# Fitting a nanobody to a glutaredoxin surface

Oily side chains and charged ones want different neighbors, and this site on a glutaredoxin family protein from Exiguobacterium mixes the two. Leucines and phenylalanines sit among glutamates and lysines, on helices bordered by loops. A binder has to cover the nonpolar patches without stranding a charge away from water or a partner.

Target: MKITVYTSENCTFCKLQKEFMLEKGLNYTNVNIYESKEKFDAFKSEDGIGTPLTIVEKDNGEKVKIHGFNLLEIEKQLQLSDNN

Starting nanobody (VHH): QVQLQESGGGLVQAGGSLRLSCAVSGITSSKRSDYWYRQAPGKQRELVAIIFRRGLIGYADSAKGRFTISRDNTKNTVYLQMDNLKPEDTAVYYCNANSGRTDYWGQGTQVTVSS

Computed backbone of the complex, before any changes:
């Protein structure tokens, strides 16, 4: 399973999502969309509209895009809660 | 066993204030992050406020500047102070505690804001 989070400068929800990922011990790739043209183009190729944008590539080949700051959806897609 | 009990909901006129409480038992505040969610009829459950284990606090845009999350570690209780309430704030409010792979939910408390 591979997790990529597209972020930007001055993004309050990006900061909150990073703290959530840290507390869960989740490994992810942070892509700051303003660091280069290549990173911005990658964000656009994933249909990026705003940050954060979370891309989950599961081991079974399934790819999920989570737009915005949505911790309930992240927990669901990553199966982070055993009691629902 | 972990239990969460909300209280403090009720009927209030627009512009008023309410303070919600979430009494937590069975897990200390140093081992969890605490959340307030709300769900209005016909709408999806949405985040209102969060206080992370390490102390970082966040708010949804709809709550920013009007609501304040806090935690009293000696009482193991999480609070949501809601000021300048609007009819749009009418919802069932849920507290949620997260510890590792486990989410704990309270039963919810109804907040109704009349015009």

Numbering runs sequentially along each chain, not by an antibody scheme. Every structure and every effect on binding described here comes from computer prediction, not experiment.

At the start, the binder's CDR2 loop lies against target residues K15 to E23, CDR3 reaches K24 and the tail from Q79 to N83, and the framework rests on F13, F69 and L72. Each design is built on and compared with the best so far, called the reference. Substitutions always refer to the binder.

## 1. F52H

What happens when histidine replaces this CDR2 phenylalanine?

Result: Predicted affinity decreases sharply. F52 rests against the target's L16, E19, F20 and E23, while the variant has no reliable placement. A smaller, more polar ring may cover that patch less well with the rest of the binder as it stands. The starting design remains the reference.

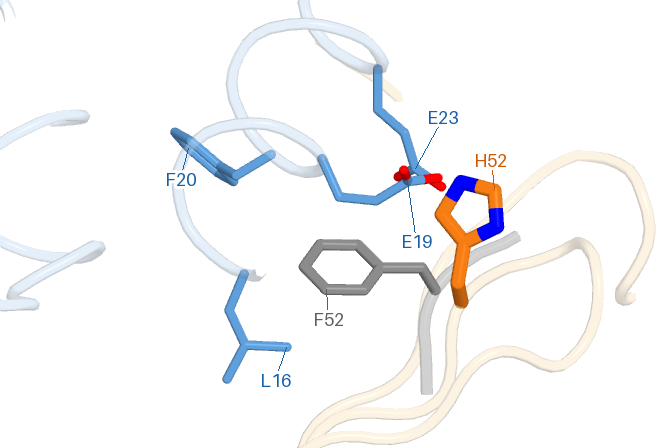
F52H laid onto the earlier pose near L16, E19, F20 and E23, with the old side chain gray, the new one orange and target residues blue. The close-ups each come from a single predicted structure, whose polar contacts are dashed; a bond that most other predictions lack is treated as absent in the text.

## 2. Y35I/G58S

How does isoleucine in CDR1 fare alongside serine in CDR2?

Result: The pair is expected to hurt badly and is dropped. Y35 only grazes the target's F20 and L71, and G58 grazes L16. Those light contacts do not explain why the modelled complex becomes so uncertain.

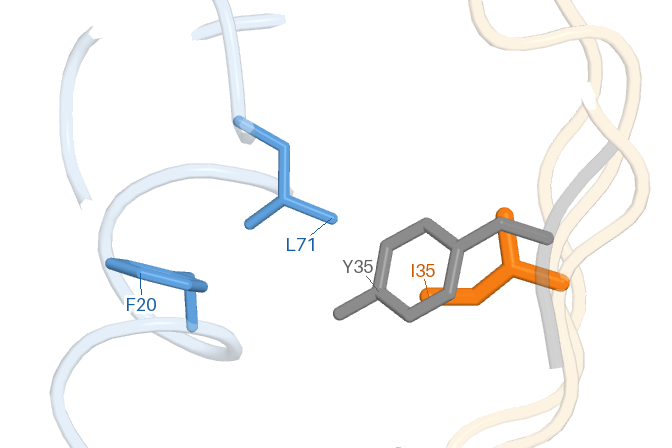
Y35I beside target residues F20 and L71.

## 3. S33R/D103R

What do arginines in CDR1 and CDR3 do?

Result: This design greatly underperforms in silico and is set aside. Binder S33 hydrogen-bonds to the target's E23, while D103 bonds to S81 and N83 but sits near the like-charged E75. Arginine looks complementary to both glutamates, yet no dependable pose emerges. Its bulk may not fit at position 33, though the substitutions cannot be separated here.

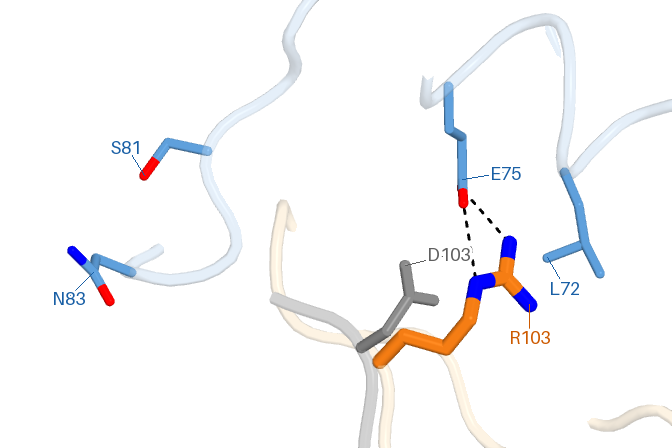
D103R with target residues L72, E75, S81 and N83.

## 4. S33H/I57T

What about histidine in CDR1 with threonine in CDR2?

Result: Predicted binding is much reduced, so the reference stays. The variant cannot be placed with confidence. Since I57 hardly meets the target's L16, suspicion falls on the loss of the small serine bonded to E23, although neither substitution is tested alone.

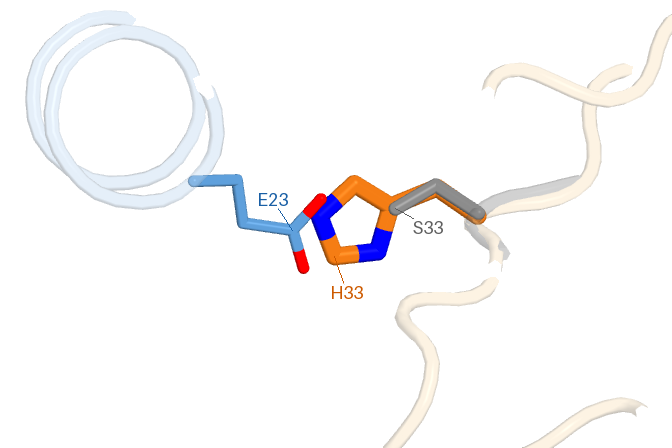
S33H laid onto the earlier pose next to target E23.

## 5. I50E

How does a glutamate do at this CDR2 position?

Result: It is expected to reduce affinity substantially and is not kept. I50 merely brushes the target's L71, but the neighborhood, including L16 and F69, is nonpolar. The variant's position is unresolved, plausibly because burying a carboxylate there means shedding water with no partner in return.

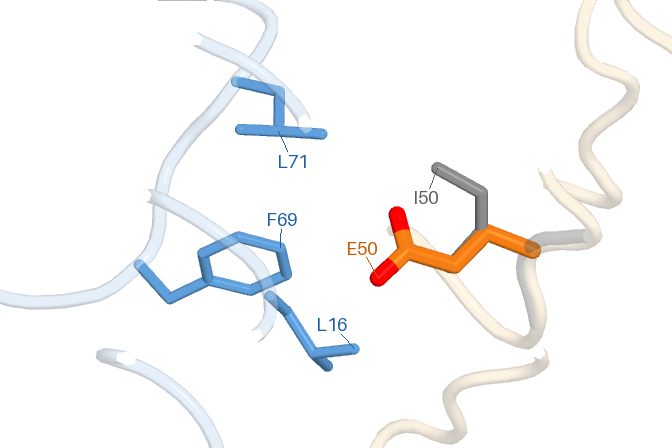
I50E laid onto the earlier pose among target residues L16, F69 and L71.

## 6. F52L/L56T

What follows from shrinking two CDR2 side chains?

Result: Predicted affinity falls steeply, and both are discarded. Binder F52 and L56 together cover the target helix from K15 to E23. Leucine and threonine offer less nonpolar surface, which may be why no convincing complex is found.

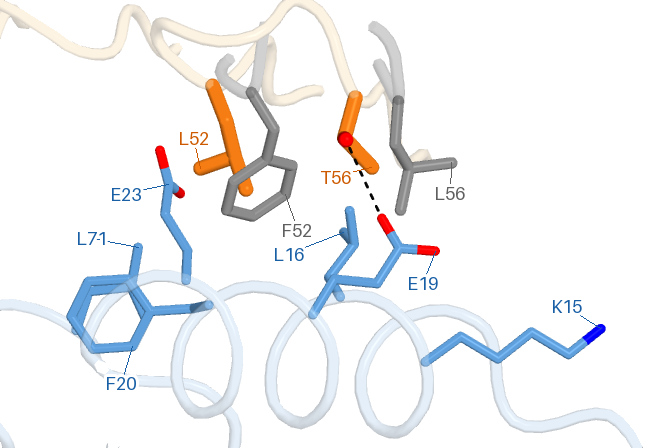
F52L and L56T with target residues K15, L16, E19, F20, E23 and L71.

## 7. R54K/R101M

How do lysine in CDR2 and methionine in CDR3 compare with arginines?

Result: The design underperforms in silico by a wide margin, leaving the reference in place. R54 forms a salt bridge with the target's E19. R101 forms one with D82 and hydrogen-bonds to the backbone of Q79 and D82. Lysine retains the charge, but methionine cannot make a salt bridge, a possible reason the pose is left in doubt.

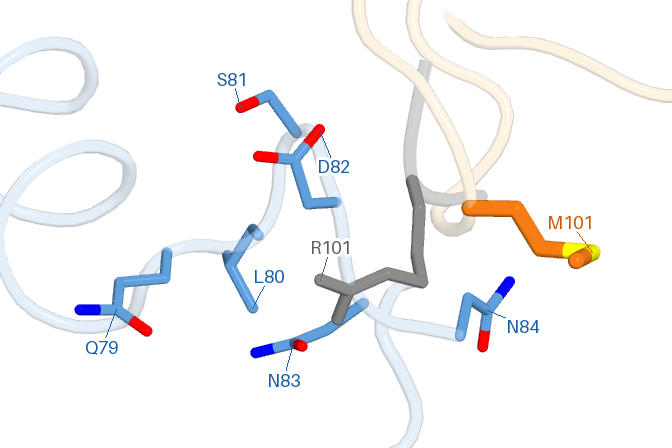
R101M beside the target's tail, Q79 through N84.

## 8. Y35F/F52Y/R54S/L56Q

What if one CDR1 and three CDR2 residues change together?

Result: The combination is expected to hurt considerably and goes no further. It removes the hydroxyl from Y35, adds one to F52, gives up the R54 salt bridge to the target's E19 and makes L56 polar. With no trustworthy pose, the blame cannot be divided.

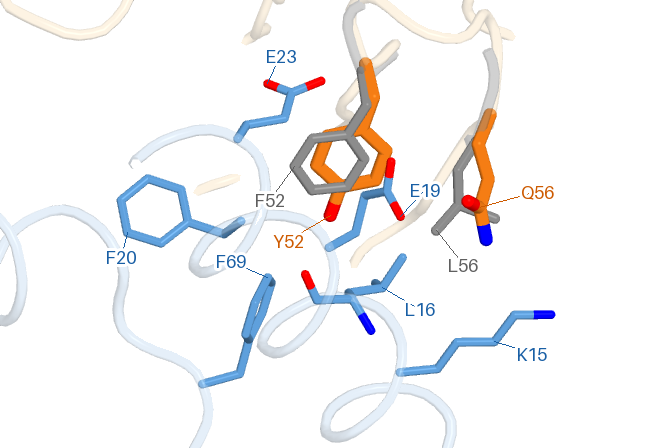
F52Y and L56Q laid onto the earlier pose near target residues K15, L16, E19, F20, E23 and F69.

## 9. N98S

What does a shorter polar side chain do in CDR3?

Result: Predicted affinity increases greatly. Serine keeps the hydrogen bond that asparagine makes to the target's K24, and binder D103 gains a salt bridge to that same lysine. The smaller residue may let the loop settle more closely around it. N98S becomes the reference.

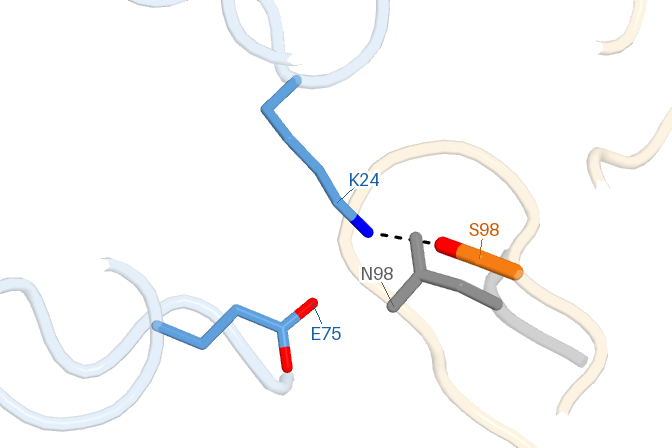
N98S with target residues K24 and E75.

## 10. Y35M/F52N

How do methionine and asparagine fare in place of two aromatic rings?

Result: Predicted binding is reduced, and neither is kept. In this reference, Y35 hydrogen-bonds to the target's E23, whereas methionine only skims L71. N52 retains contact with L16 and hydrogen-bonds to E19, but leaves F20. Binder I50 gains packing on F69, while L56 loses it on E19. The new contacts apparently do not repay the losses.

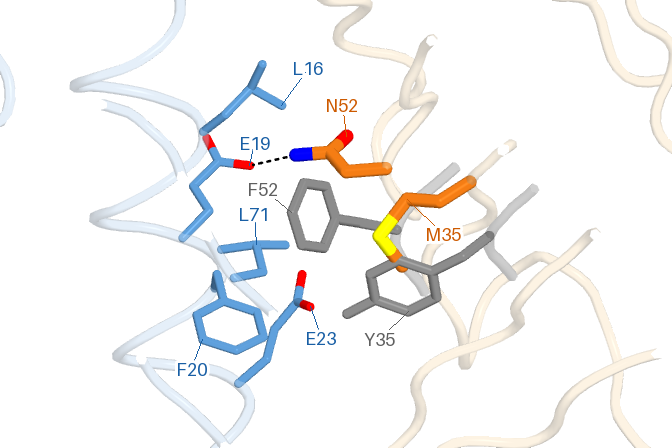
F52N and Y35M with target residues L16, E19, F20, E23 and L71.

## 11. Y59W/G100A

What comes of slightly larger residues in CDR2 and CDR3?

Result: They are expected to reduce affinity markedly, so the N98S reference holds. W59, like tyrosine, scarcely reaches the target's F13, and A100 preserves the backbone hydrogen bond to K24. However, neighboring R101 loses its bond to the K24 backbone and its packing on L80. The loop may need glycine's flexibility, though tryptophan could also contribute.

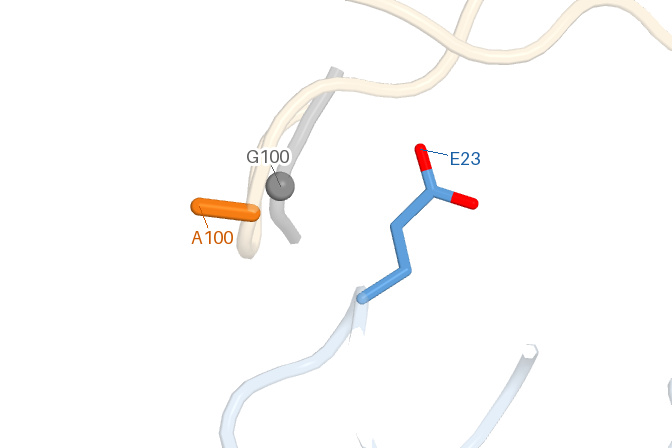
G100A near target E23.

## 12. S99V/T102R

How does CDR3 respond to a valine and an arginine?

Result: Predicted binding is improved. Position 99 makes no lasting contact before or after, but R102 lies against the target's N83, which threonine only just reaches. The longer side chain is a plausible cause, although valine could help by shaping the loop. Both join N98S in the reference.

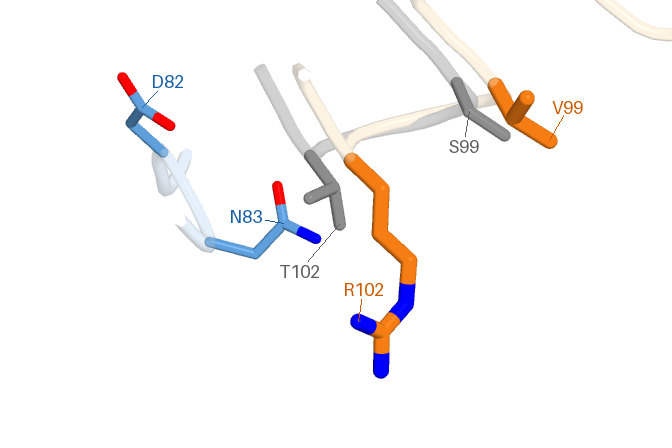
T102R and S99V with target residues D82 and N83.

## 13. G58Q/G100L/R101K/Y104G

What happens when one CDR2 and three CDR3 positions are replaced?

Result: Predicted affinity drops heavily, and the set is rejected. Binder G100 and R101 hydrogen-bond to the target's K24, with R101 also resting on L80. G58 and Y104 lightly touch L16 and N83, respectively. The variant has no settled pose. Replacing two glycines and introducing another could reshape both loops, but no single cause is isolated.

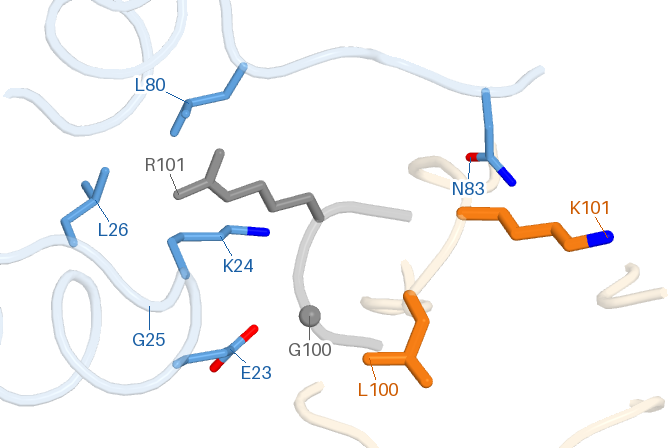
R101K and G100L laid onto the earlier pose near target residues E23, K24, G25, L26, L80 and N83.

## 14. S29V/D34M/F52H/D103R

What do two CDR1 substitutions do in combination with F52H and D103R?

Result: This design outperforms the reference in silico. The pose shifts. R103 gives up aspartate's salt bridge to the target's K24 but turns the repulsion with E75 into a salt bridge, packs on L72 and keeps the backbone bond to N83. H52 stays on L16 and E19 while leaving F20. V29 and M34, like their predecessors, make no steady contact.

Elsewhere, binder Y35 gains packing on L71, L47 on F13 and I50 on L16. The S33 bond to E23 goes, as does packing of R45 on L72 and L56 on E19. The charge reversal is an appealing explanation but is not tested alone. F52H and D103R each appeared in an earlier losing design, so context evidently matters. All four substitutions are carried forward.

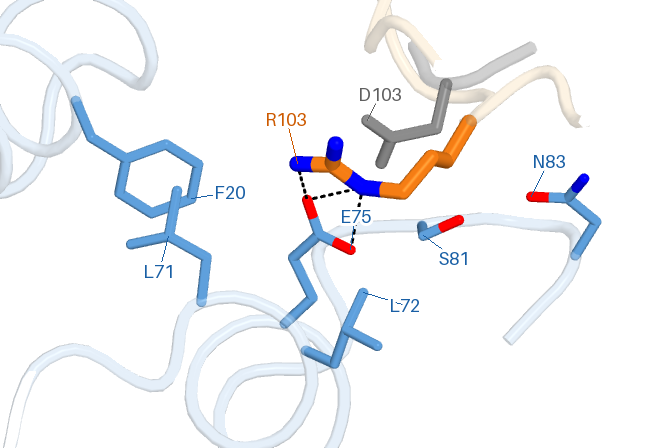
D103R, with the old binder laid onto the new pose, among target residues F20, L71, L72, E75, S81 and N83.

## 15. H52F/S98N/R102T/R103S

What if three positions return to their starting residues and 103 becomes serine?

Result: Predicted binding is strongly reduced, and the reference is retained. The pose moves again. F52 regains the target's F20, but N98 bonds to E75 instead of K24, and T102 and S103 make no stable contact. Binder S33, L56 and D61 recover contacts, while L47 leaves F13 and I50 leaves L16 and F69. The weakened CDR3 grip and lost nonpolar packing probably outweigh what returns.

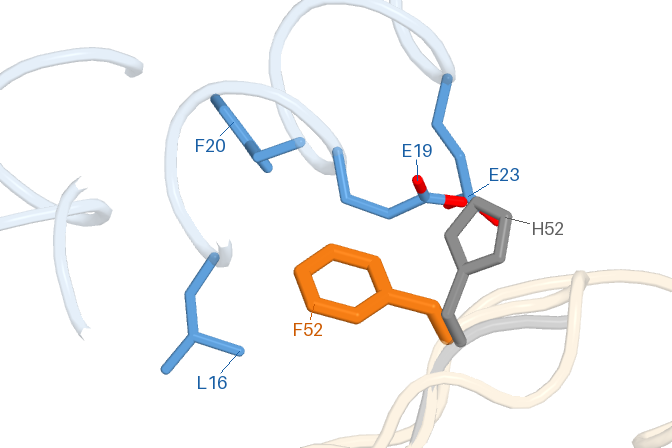
H52F, with the old binder laid onto the new pose, beside target residues L16, E19, F20 and E23.

## 16. Y35L

How does leucine alone compare with this CDR1 tyrosine?

Result: It is expected to hurt a great deal, so tyrosine stays. Y35 packs against the target's L71, which leucine hardly reaches. Binder S33, I50 and H52 gain contact with F20, but R101 loses its hydrogen bonds to Q79 and D82 and its packing on D82. Tyrosine may help hold the binder at an angle that suits CDR3.

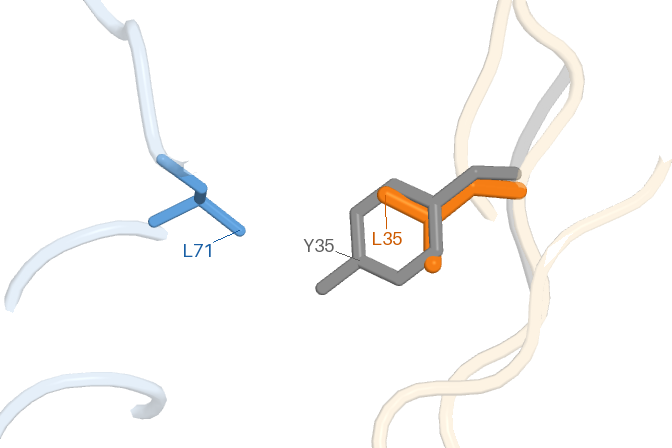
Y35L next to target L71.

## 17. Y35I/G58N

What does isoleucine in CDR1 do when paired with asparagine in CDR2?

Result: The pair severely underperforms in silico and is not adopted. The binder takes a different pose, with position 35 moving from the target's L71 to E75. G58 sits lightly against T12, F13 and L16, whereas N58 bonds to the L71 backbone and packs on L72. These contacts seem to reflect a less favorable placement, which either substitution could cause.

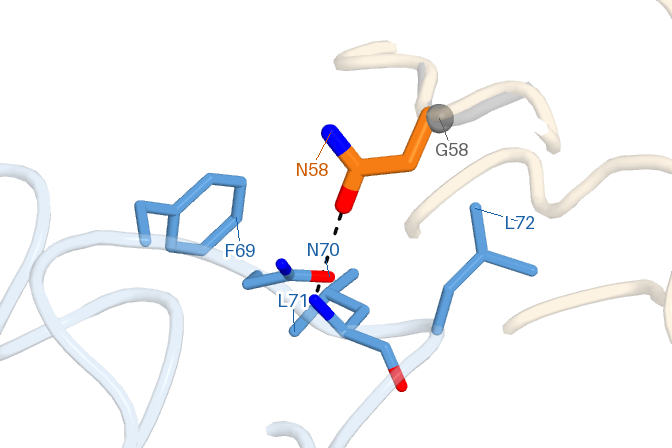
G58N, with the old binder laid onto the new pose, near target residues F69, N70, L71 and L72.

## The final design

The best overall is design 14, carrying S29V/D34M/F52H/N98S/S99V/T102R/D103R. Its interface is modelled with confidence, and its predicted binding is far better than that of the start.

Final sequence: QVQLQESGGGLVQAGGSLRLSCAVSGITVSKRSMYWYRQAPGKQRELVAIIHRRGLIGYADSAKGRFTISRDNTKNTVYLQMDNLKPEDTAVYYCNASVGRRRYWGQGTQVTVSS

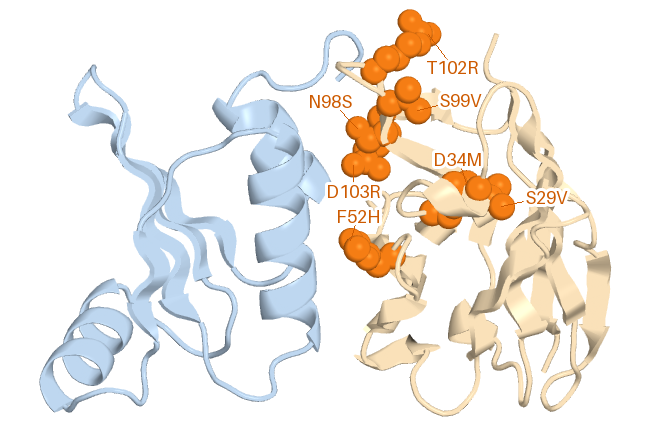
The final complex, with the target pale blue, the binder pale orange and side chains that differ from the start as orange spheres.

## What this target wants

The predictions favor nonpolar cover for the target's oily patches. Binder Y35 meets L71, Y37 and W105 meet L72, and L47, I50 and L56 together cover F13, L16 and F69. Position 52 does best with a ring against L16 and E19, with histidine succeeding only alongside other changes.

In CDR3, they favor small residues by the target's K24, namely S98 and G100. Arginines suit the acidic surface beyond: R101 pairs with D82, R103 pairs with E75, and R102 rests on N83. Serine at 98 is the only gain traced to a single substitution.

The clearest things to avoid are glutamate at 50 and leucine at 35, and no design that replaces Y35 comes out ahead. The predictions also lean against bulk at 33, 58 or 100, polar residues at 56 and the loss of R101, although those changes are only seen in combination with others.